Target, a BlaI/MecI/CopY family transcriptional regulator from unclassified bacteria: MGNFMDISKAEQEVMEKLWDQEDSIKQAQLLALFEADGKEWKRQTLNTFLSRLEEKGLVERKNRMVKAVYTREEYNYRQMKAAIDHMYEGRLSKFMAAFVKKNTINESEAKEVIRILEDS

Starting design, an 86-residue minibinder: SREDYVREIYEDALRFKEKLARGEATNQDLLNAMVAFIRLYEKAGDYDPAIFIARFLLELLENVNEEAAELARRAIRRLERKRRAQ

Folding the sequences together gives this model.
Amino acid sequence: MGNFMDISKAEQEVMEKLWDQEDSIKQAQLLALFEADGKEWKRQTLNTFLSRLEEKGLVERKNRMVKAVYTREEYNYRQMKAAIDHMYEGRLSKFMAAFVKKNTINESEAKEVIRILEDS
Amino acid sequence: SREDYVREIYEDALRFKEKLARGEATNQDLLNAMVAFIRLYEKAGDYDPAIFIARFLLELLENVNEEAAELARRAIRRLERKRRAQ
Repeated sequence: MGNFMDISKAEQEVMEKLWDQEDSIKQAQLLALFEADGKEWKRQTLNTFLSRLEEKGLVERKNRMVKAVYTREEYNYRQMKAAIDHMYEGRLSKFMAAFVKKNTINESEAKEVIRILEDS
Repeated sequence: SREDYVREIYEDALRFKEKLARGEATNQDLLNAMVAFIRLYEKAGDYDPAIFIARFLLELLENVNEEAAELARRAIRRLERKRRAQ
């Protein structure tokens, strides 16, 4: 589930740290956080992970500051969307369209949609 | 937790696909899935497919229940606003 955007365990750990910040953080401060957790990462090791995450569109860097592009919630939903799209082989919309074209629903079923939507 | 919530959505999607494969999916299964996928795509910030599915949902509800149809129209308008703001 967590690797549907194909990130490594180390890359996931970097993302978790970034999501714990309210805003961007200096790359040196980020390294210090990992050192405090007992990681023996060199600066260039962290830079490699950040570069990979940047290539994947998950991290952005400016003026030695680093931040996550998506919130933790946005990332989790994007991962789930990708997994579901893969599960349905990209044909989910086609299944829905075909069903709608060939079927009608009754009033009892429509009323249940009111309950499900809730935020009307 | 958020990991539990994401797992539940994935498991529901898998169960729905299995029901489709077995020919056991009901109209209610489809409606439940449509609403869940609309919400998923909205939360993922992918508004085009969310609107696409919401329009199918509206098509099913029109001429059956006007209150439900209006809720679907409100959802479409909300999604369109979010897409414009993106």

The site is a mostly helical stretch of the target, from about Y77 to L117. Binder helix 1 lies against target M80, I84, M87 and Y88, while helix 2 spans the site. Helix 3 meets target M96, V100 and I105, and helix 4 meets target I114 and L117. All structures and changes in binding described here are computed, with none measured at the bench. Each variant is made from and compared with the reference, meaning the best design so far, initially the starting design. Swaps are always in the binder, and target residues are marked as such.

V64→T/L71→A is predicted to be strongly deleterious. In the reference, loop residue V64 rests against target N106, and L71 in helix 4 covers target I114 and L117. The variant cannot be placed on the target with confidence, so its contacts are unknown. Alanine would leave those hydrophobic residues less covered, a plausible cost that cannot be separated from the effect of the more polar threonine.

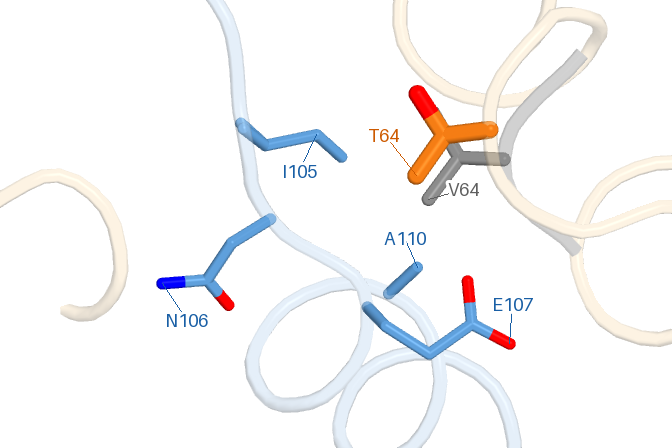
V64→T near target I105, N106, E107 and A110, with the old side chain in gray, the new one in orange and target residues in blue. In every panel, a dashed line is a polar contact in that particular model; a bond that most other predictions lack is treated as absent in the text.

The A13→V variant is predicted to bind far more weakly. A13 in helix 1 sits against target I84 and M87, and its backbone hydrogen-bonds to target Y88. No reliable complex emerges with valine. The helices probably approach too closely here to admit a branched side chain, even a hydrophobic one.

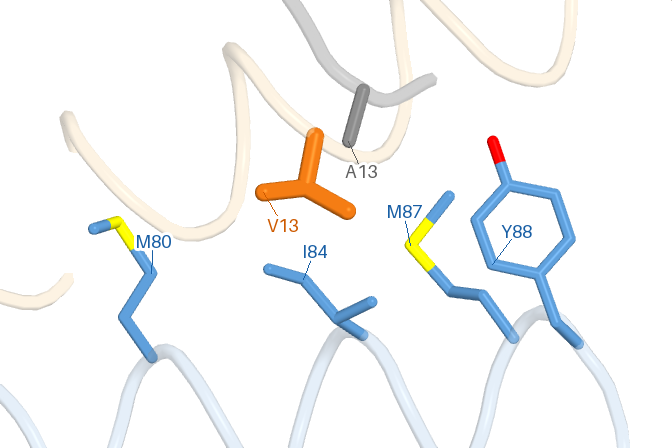
A13→V with target M80, I84, M87 and Y88.

N27→L/D46→R is computed to be highly unfavorable. N27 in helix 2 touches target F99 and I105 and hydrogen-bonds to target E109 and the backbone of target T104. Loop residue D46 forms a salt bridge with target K81. The variant's placement is uncertain, but leucine cannot make those hydrogen bonds, and arginine would set a positive charge beside the lysine. Either could explain the loss.

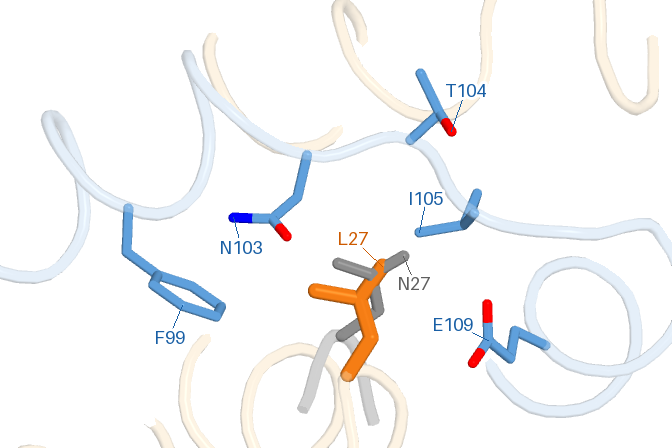
N27→L with target F99, N103, T104, I105 and E109.

The swap N65→S is predicted to be harmful. N65, in the loop before helix 4, lies against target A110, whereas serine only grazes target A110 and I114. The shorter side chain seems to fill this spot less well, and a new contact between binder L20 and target F95 does not make up the difference.

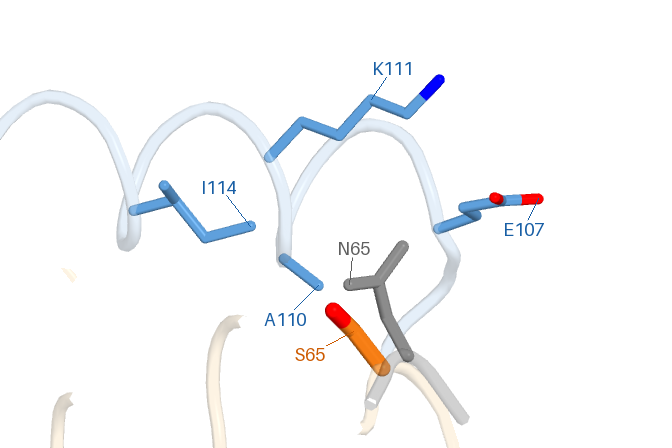
N65→S with target E107, A110, K111 and I114.

With K17→G, the design is predicted to bind much more weakly. K17 in helix 1 lies along target M87 and Y88, with a backbone hydrogen bond to the tyrosine. The glycine variant has no dependable binding mode. Glycine removes the long aliphatic stem that covers these residues and also tends to destabilize helices, and both effects may contribute.

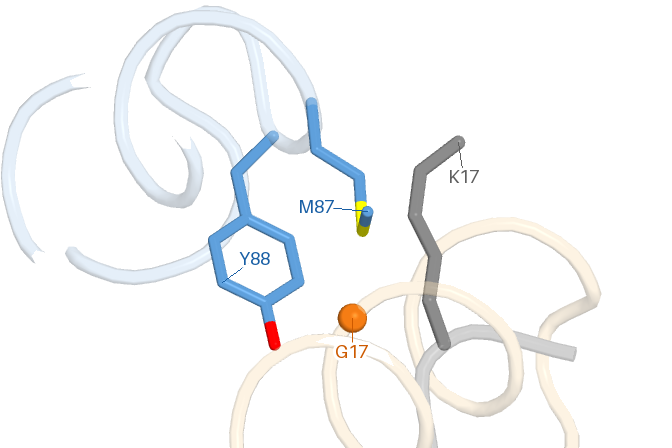
K17→G with target M87 and Y88.

E59→L/A68→I is predicted to be very harmful. E59 in helix 3 contacts target V100, and A68 in helix 4 contacts target I114. Both partners are hydrophobic, yet the more hydrophobic variant finds no clear position on the target. Isoleucine may be too bulky for the alanine's space, although the loss of the glutamate could also matter.

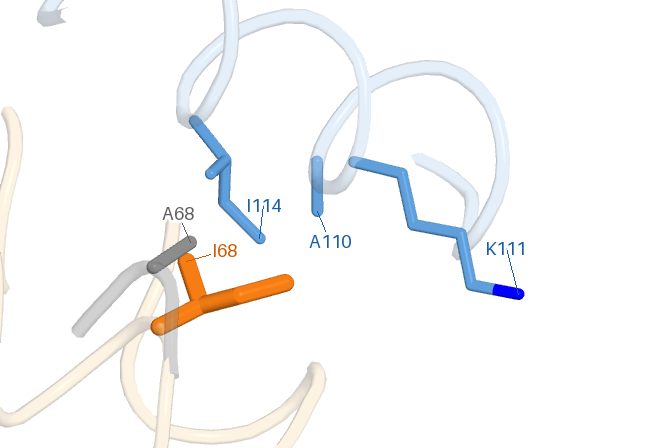
A68→I laid onto the reference pose, with target A110, K111 and I114.

The pair R39→Y/L61→F is computed to be strongly unfavorable. R39 in helix 2 hydrogen-bonds to the backbone of target I116 and L117, near a helix end where free carbonyls suit arginine. L61 in helix 3 fits against target A110 and V113. The new contacts cannot be assigned reliably. Tyrosine is unlikely to reproduce the arginine's bonds, and phenylalanine may crowd the leucine's niche.

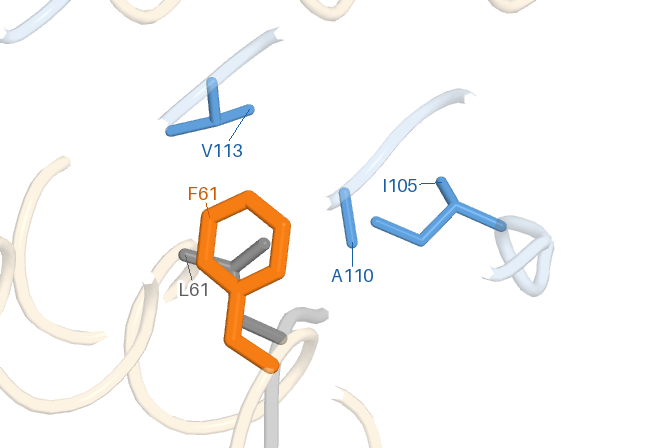
L61→F laid onto the reference pose, with target I105, A110 and V113.

The V64→K/A68→V variant is predicted to bind far more weakly. The original residues meet target N106 and I114, respectively, and the altered complex is too uncertain to read. Both variants with a β-branched residue at 68 fare badly, which suggests limited room. Both variants altered at 64 also fare badly, however, so neither position can be singled out.

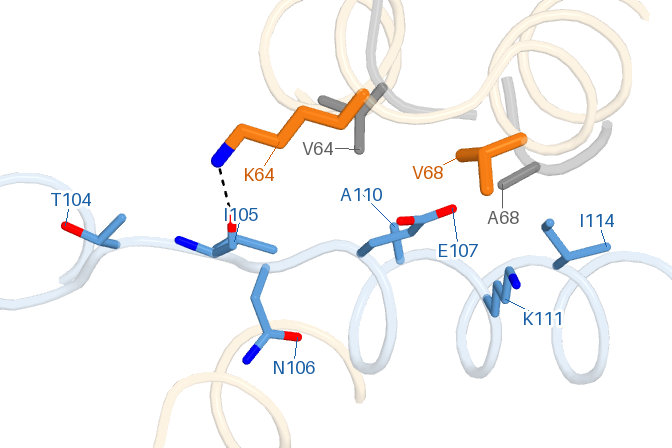
V64→K/A68→V with target T104, I105, N106, E107, A110, K111 and I114.

L31→A is predicted to be deleterious. From helix 2, L31 reaches target I105, E109 and V113, while alanine only brushes the valine. Binder N27 also loses its contact with target I105 and its hydrogen bond to target E109. New packing of Q28 on target E109, and of N32 and R39 on target I116, does not compensate. Leucine appears both to fill a hydrophobic patch and to hold the neighboring polar contact in place.

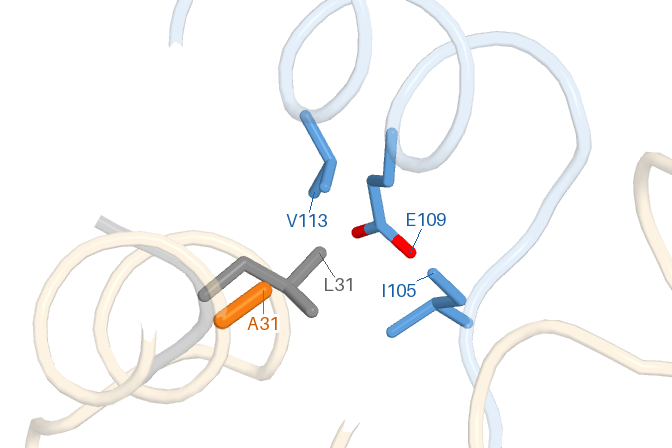
L31→A with target I105, E109 and V113.

Together, K43→R/L61→E are predicted to be severely harmful. K43 in helix 2 leans on target Y77, and L61 on target A110 and V113; no trustworthy arrangement is found for their replacements. Arginine is a conservative change, so burying a glutamate against nonpolar residues is the likelier cause, though neither swap is tested alone.

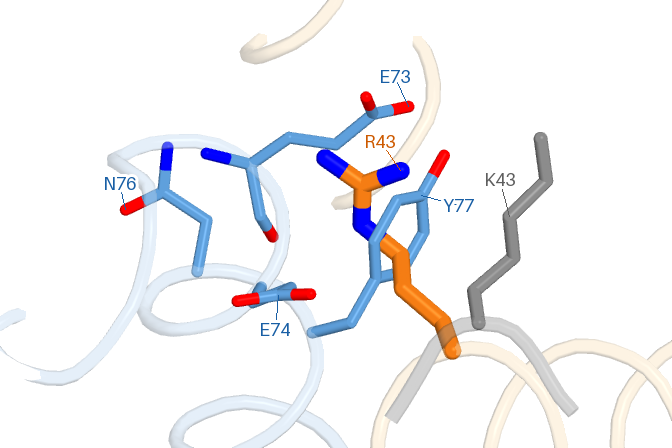
K43→R laid onto the reference pose, with target E73, E74, N76 and Y77.

The V6→M/L30→S variant is predicted to bind more tightly. In helix 1, V6 touches only target M80, while methionine also reaches target N76 and Y77. In helix 2, serine keeps the contact of L30 with target F99 but gives up target M96. Nearby, binder F16 gains target M96, L20 gains target F95 and M34 gains target F99. The benefit could come from methionine's reach, from neighbors settling around the smaller serine, or from both. This variant becomes the reference.

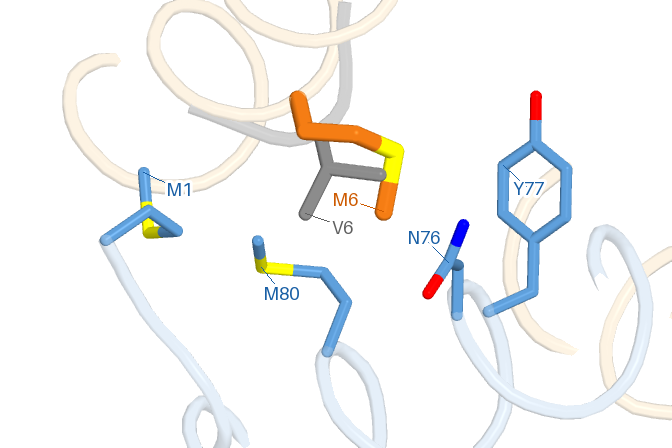
V6→M with target M1, N76, Y77 and M80.

G45→R is computed to be favorable. G45, in the loop after helix 2, has no lasting contact with the target. Arginine lies against target Y70 and E74, forms a salt bridge with that glutamate and hydrogen-bonds to the backbone of target V69. Elsewhere, binder R2 gains a salt bridge with target E73, and L40 picks up contact with target Y77. The long, positive side chain apparently extends the interface onto an acidic edge, and the swap is carried forward.

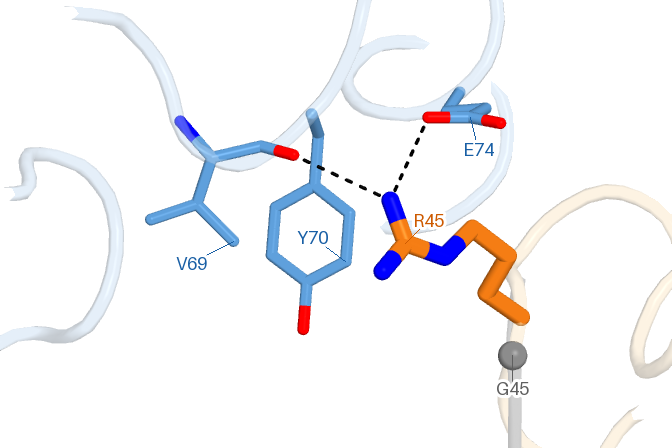
G45→R with target V69, Y70 and E74.

F37→V/D46→P is predicted to be strongly deleterious. F37 in helix 2 sits among target I84, Y88, L92 and M96, and D46 pairs with target K81. The variant cannot be positioned reliably. Valine would underfill the hydrophobic cluster, while proline would remove the salt bridge and constrain the loop next to R45. Their separate costs are unknown.

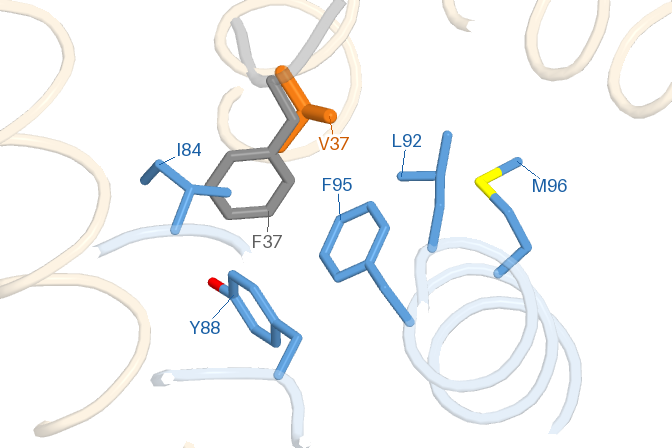
F37→V with target I84, Y88, L92, F95 and M96.

The pair Y5→T/F52→L is predicted to be beneficial. Y5 in helix 1 rests on target Y77, and F52 in helix 3 on target S93, whereas the smaller replacements hardly reach these partners. The contacts do not explain the gain. Both swaps enter the reference.

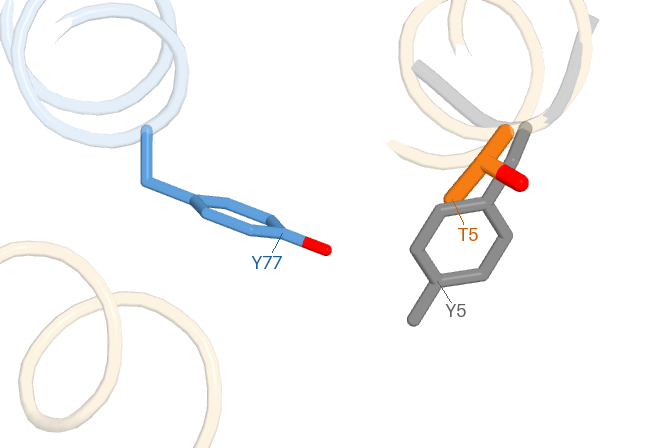
Y5→T with target Y77.

With M6→W/Q28→N, the design is predicted to bind more weakly. Tryptophan keeps the contacts of M6 with target N76 and M80 but loses target Y77. In helix 2, Q28 lies against target E112, while the shorter asparagine only skims target E109. A rigid ring may follow this surface less well than flexible methionine, but the lost reach at 28 could equally be responsible.

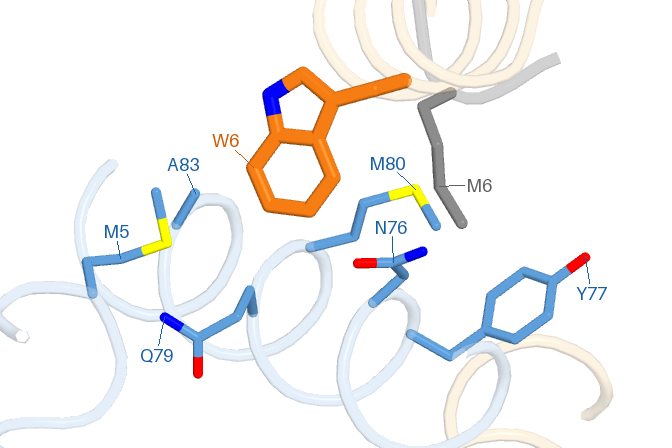
M6→W with target M5, N76, Y77, Q79, M80 and A83.

R2→L is predicted to be neutral. In the current reference, R2 in helix 1 has no persistent target contact, despite the salt bridge seen earlier. Leucine touches target E73 and N76, while binder L20 loses target F95. A hydrophobic contact with these polar residues probably offers little, and the swap is not kept.

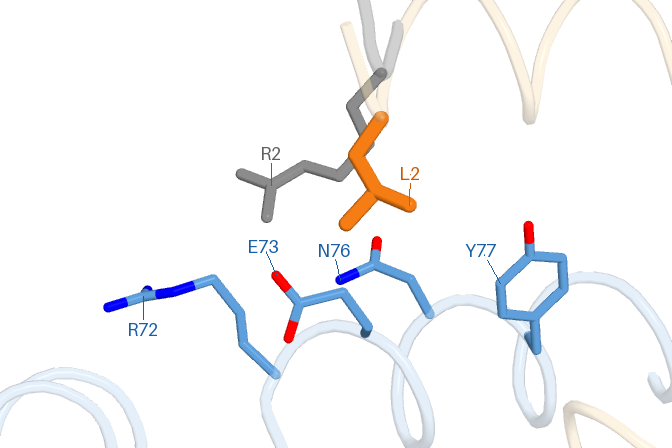
R2→L with target R72, E73, N76 and Y77.

The swap A44→Q is computed to be highly unfavorable. At the end of helix 2, A44 nestles among target Y77, R78 and K81, and its backbone hydrogen-bonds to that arginine. Glutamine leaves the binding mode unresolved. As at position 13, a methyl group seems to allow a close approach that a larger side chain obstructs.

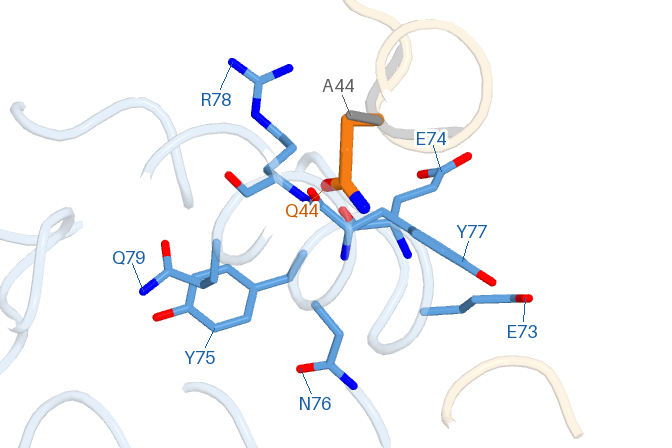
A44→Q laid onto the reference pose, with target residues E73 through Q79.

L40→Y/L52→P is predicted to be very harmful. L40 in helix 2 contacts target Y77, M80 and K81, and tyrosine loses the last of these. Proline gives up the faint contact of L52 with target S93. Binder M6 also loses target N76, and A13 loses target I84 and M87. New contacts of N27 with target N103 and F37 with target I84, and a hydrogen bond from D46 to target Y77, do not offset this. Tyrosine may wedge helix 1 away from the target, proline may distort helix 3, or both.

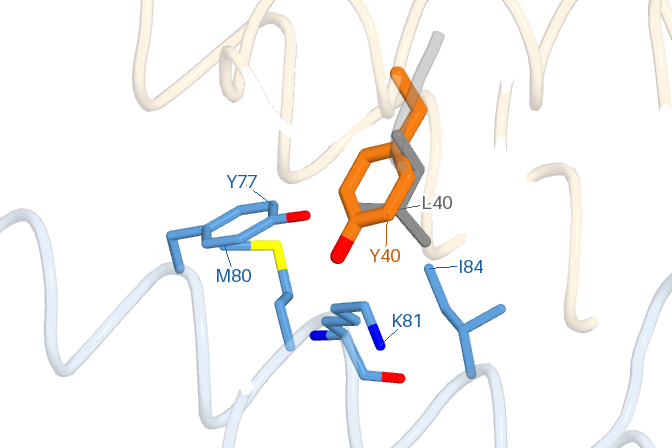
L40→Y with target Y77, M80, K81 and I84.

I9→L/E59→K is predicted to be harmless, though without clear benefit. I9 in helix 1 touches target M80, and leucine adds target Y77. Lysine retains the contact of E59 with target V100, which suggests that the aliphatic stem matters more there than the charge. This tolerance also points tentatively to position 68 as the problem in E59→L/A68→I. The reference is unchanged.

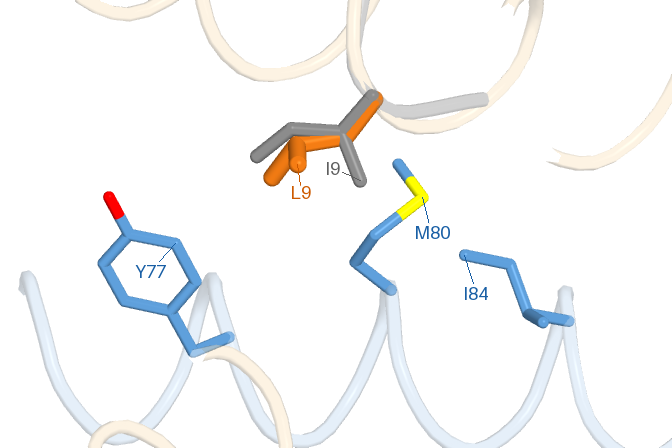
I9→L with target Y77, M80 and I84.

The best design overall carries Y5→T/V6→M/L30→S/G45→R/F52→L. It is predicted to bind far more tightly than the starting design, and its interface is modelled with confidence.

Final design: SREDTMREIYEDALRFKEKLARGEATNQDSLNAMVAFIRLYEKARDYDPAILIARFLLELLENVNEEAAELARRAIRRLERKRRAQ

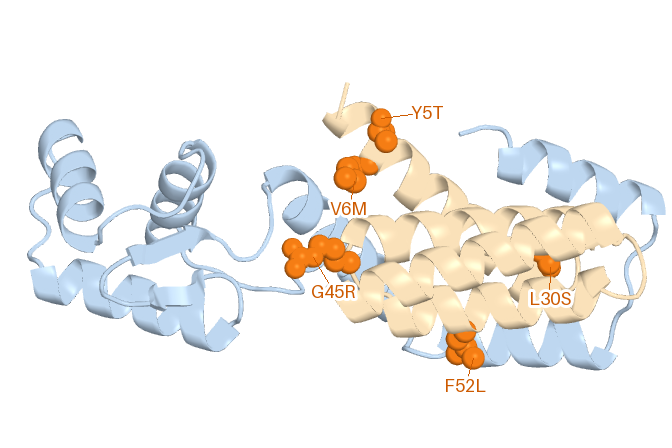
The final complex, with the target in pale blue, the binder in pale orange and the side chains that differ from the start as orange spheres.

For this target, the predictions favor a closely fitted hydrophobic face with polar contacts at its edges. Single swaps give the clearest guidance. They favor alanine at binder position 13, against target I84 and M87, and at 44, against target Y77, R78 and K81. They also favor the long side chain of K17 over target M87 and Y88, leucine at 31 against target I105 and V113, and asparagine over serine at 65. Arginine at 45 adds a salt bridge to target E74 and a hydrogen bond to the neighboring target backbone.

Paired swaps give less certain support for flexible methionine at 6 alongside a small residue at 30, an aromatic ring at 37, leucines at 40, 61 and 71, and alanine at 68. The same caution applies to the hydrogen bonds of N27 and R39 and to the pairing of D46 with target K81. Positions 5 and 52 do not appear to need aromatic rings, and 2, 9 and 59 tolerate the swaps tried. The predictions argue against enlarging the closely packed alanines, trimming K17 or L31 and, more tentatively, burying a charge at 61, removing the polar anchors or placing proline at 46 or 52.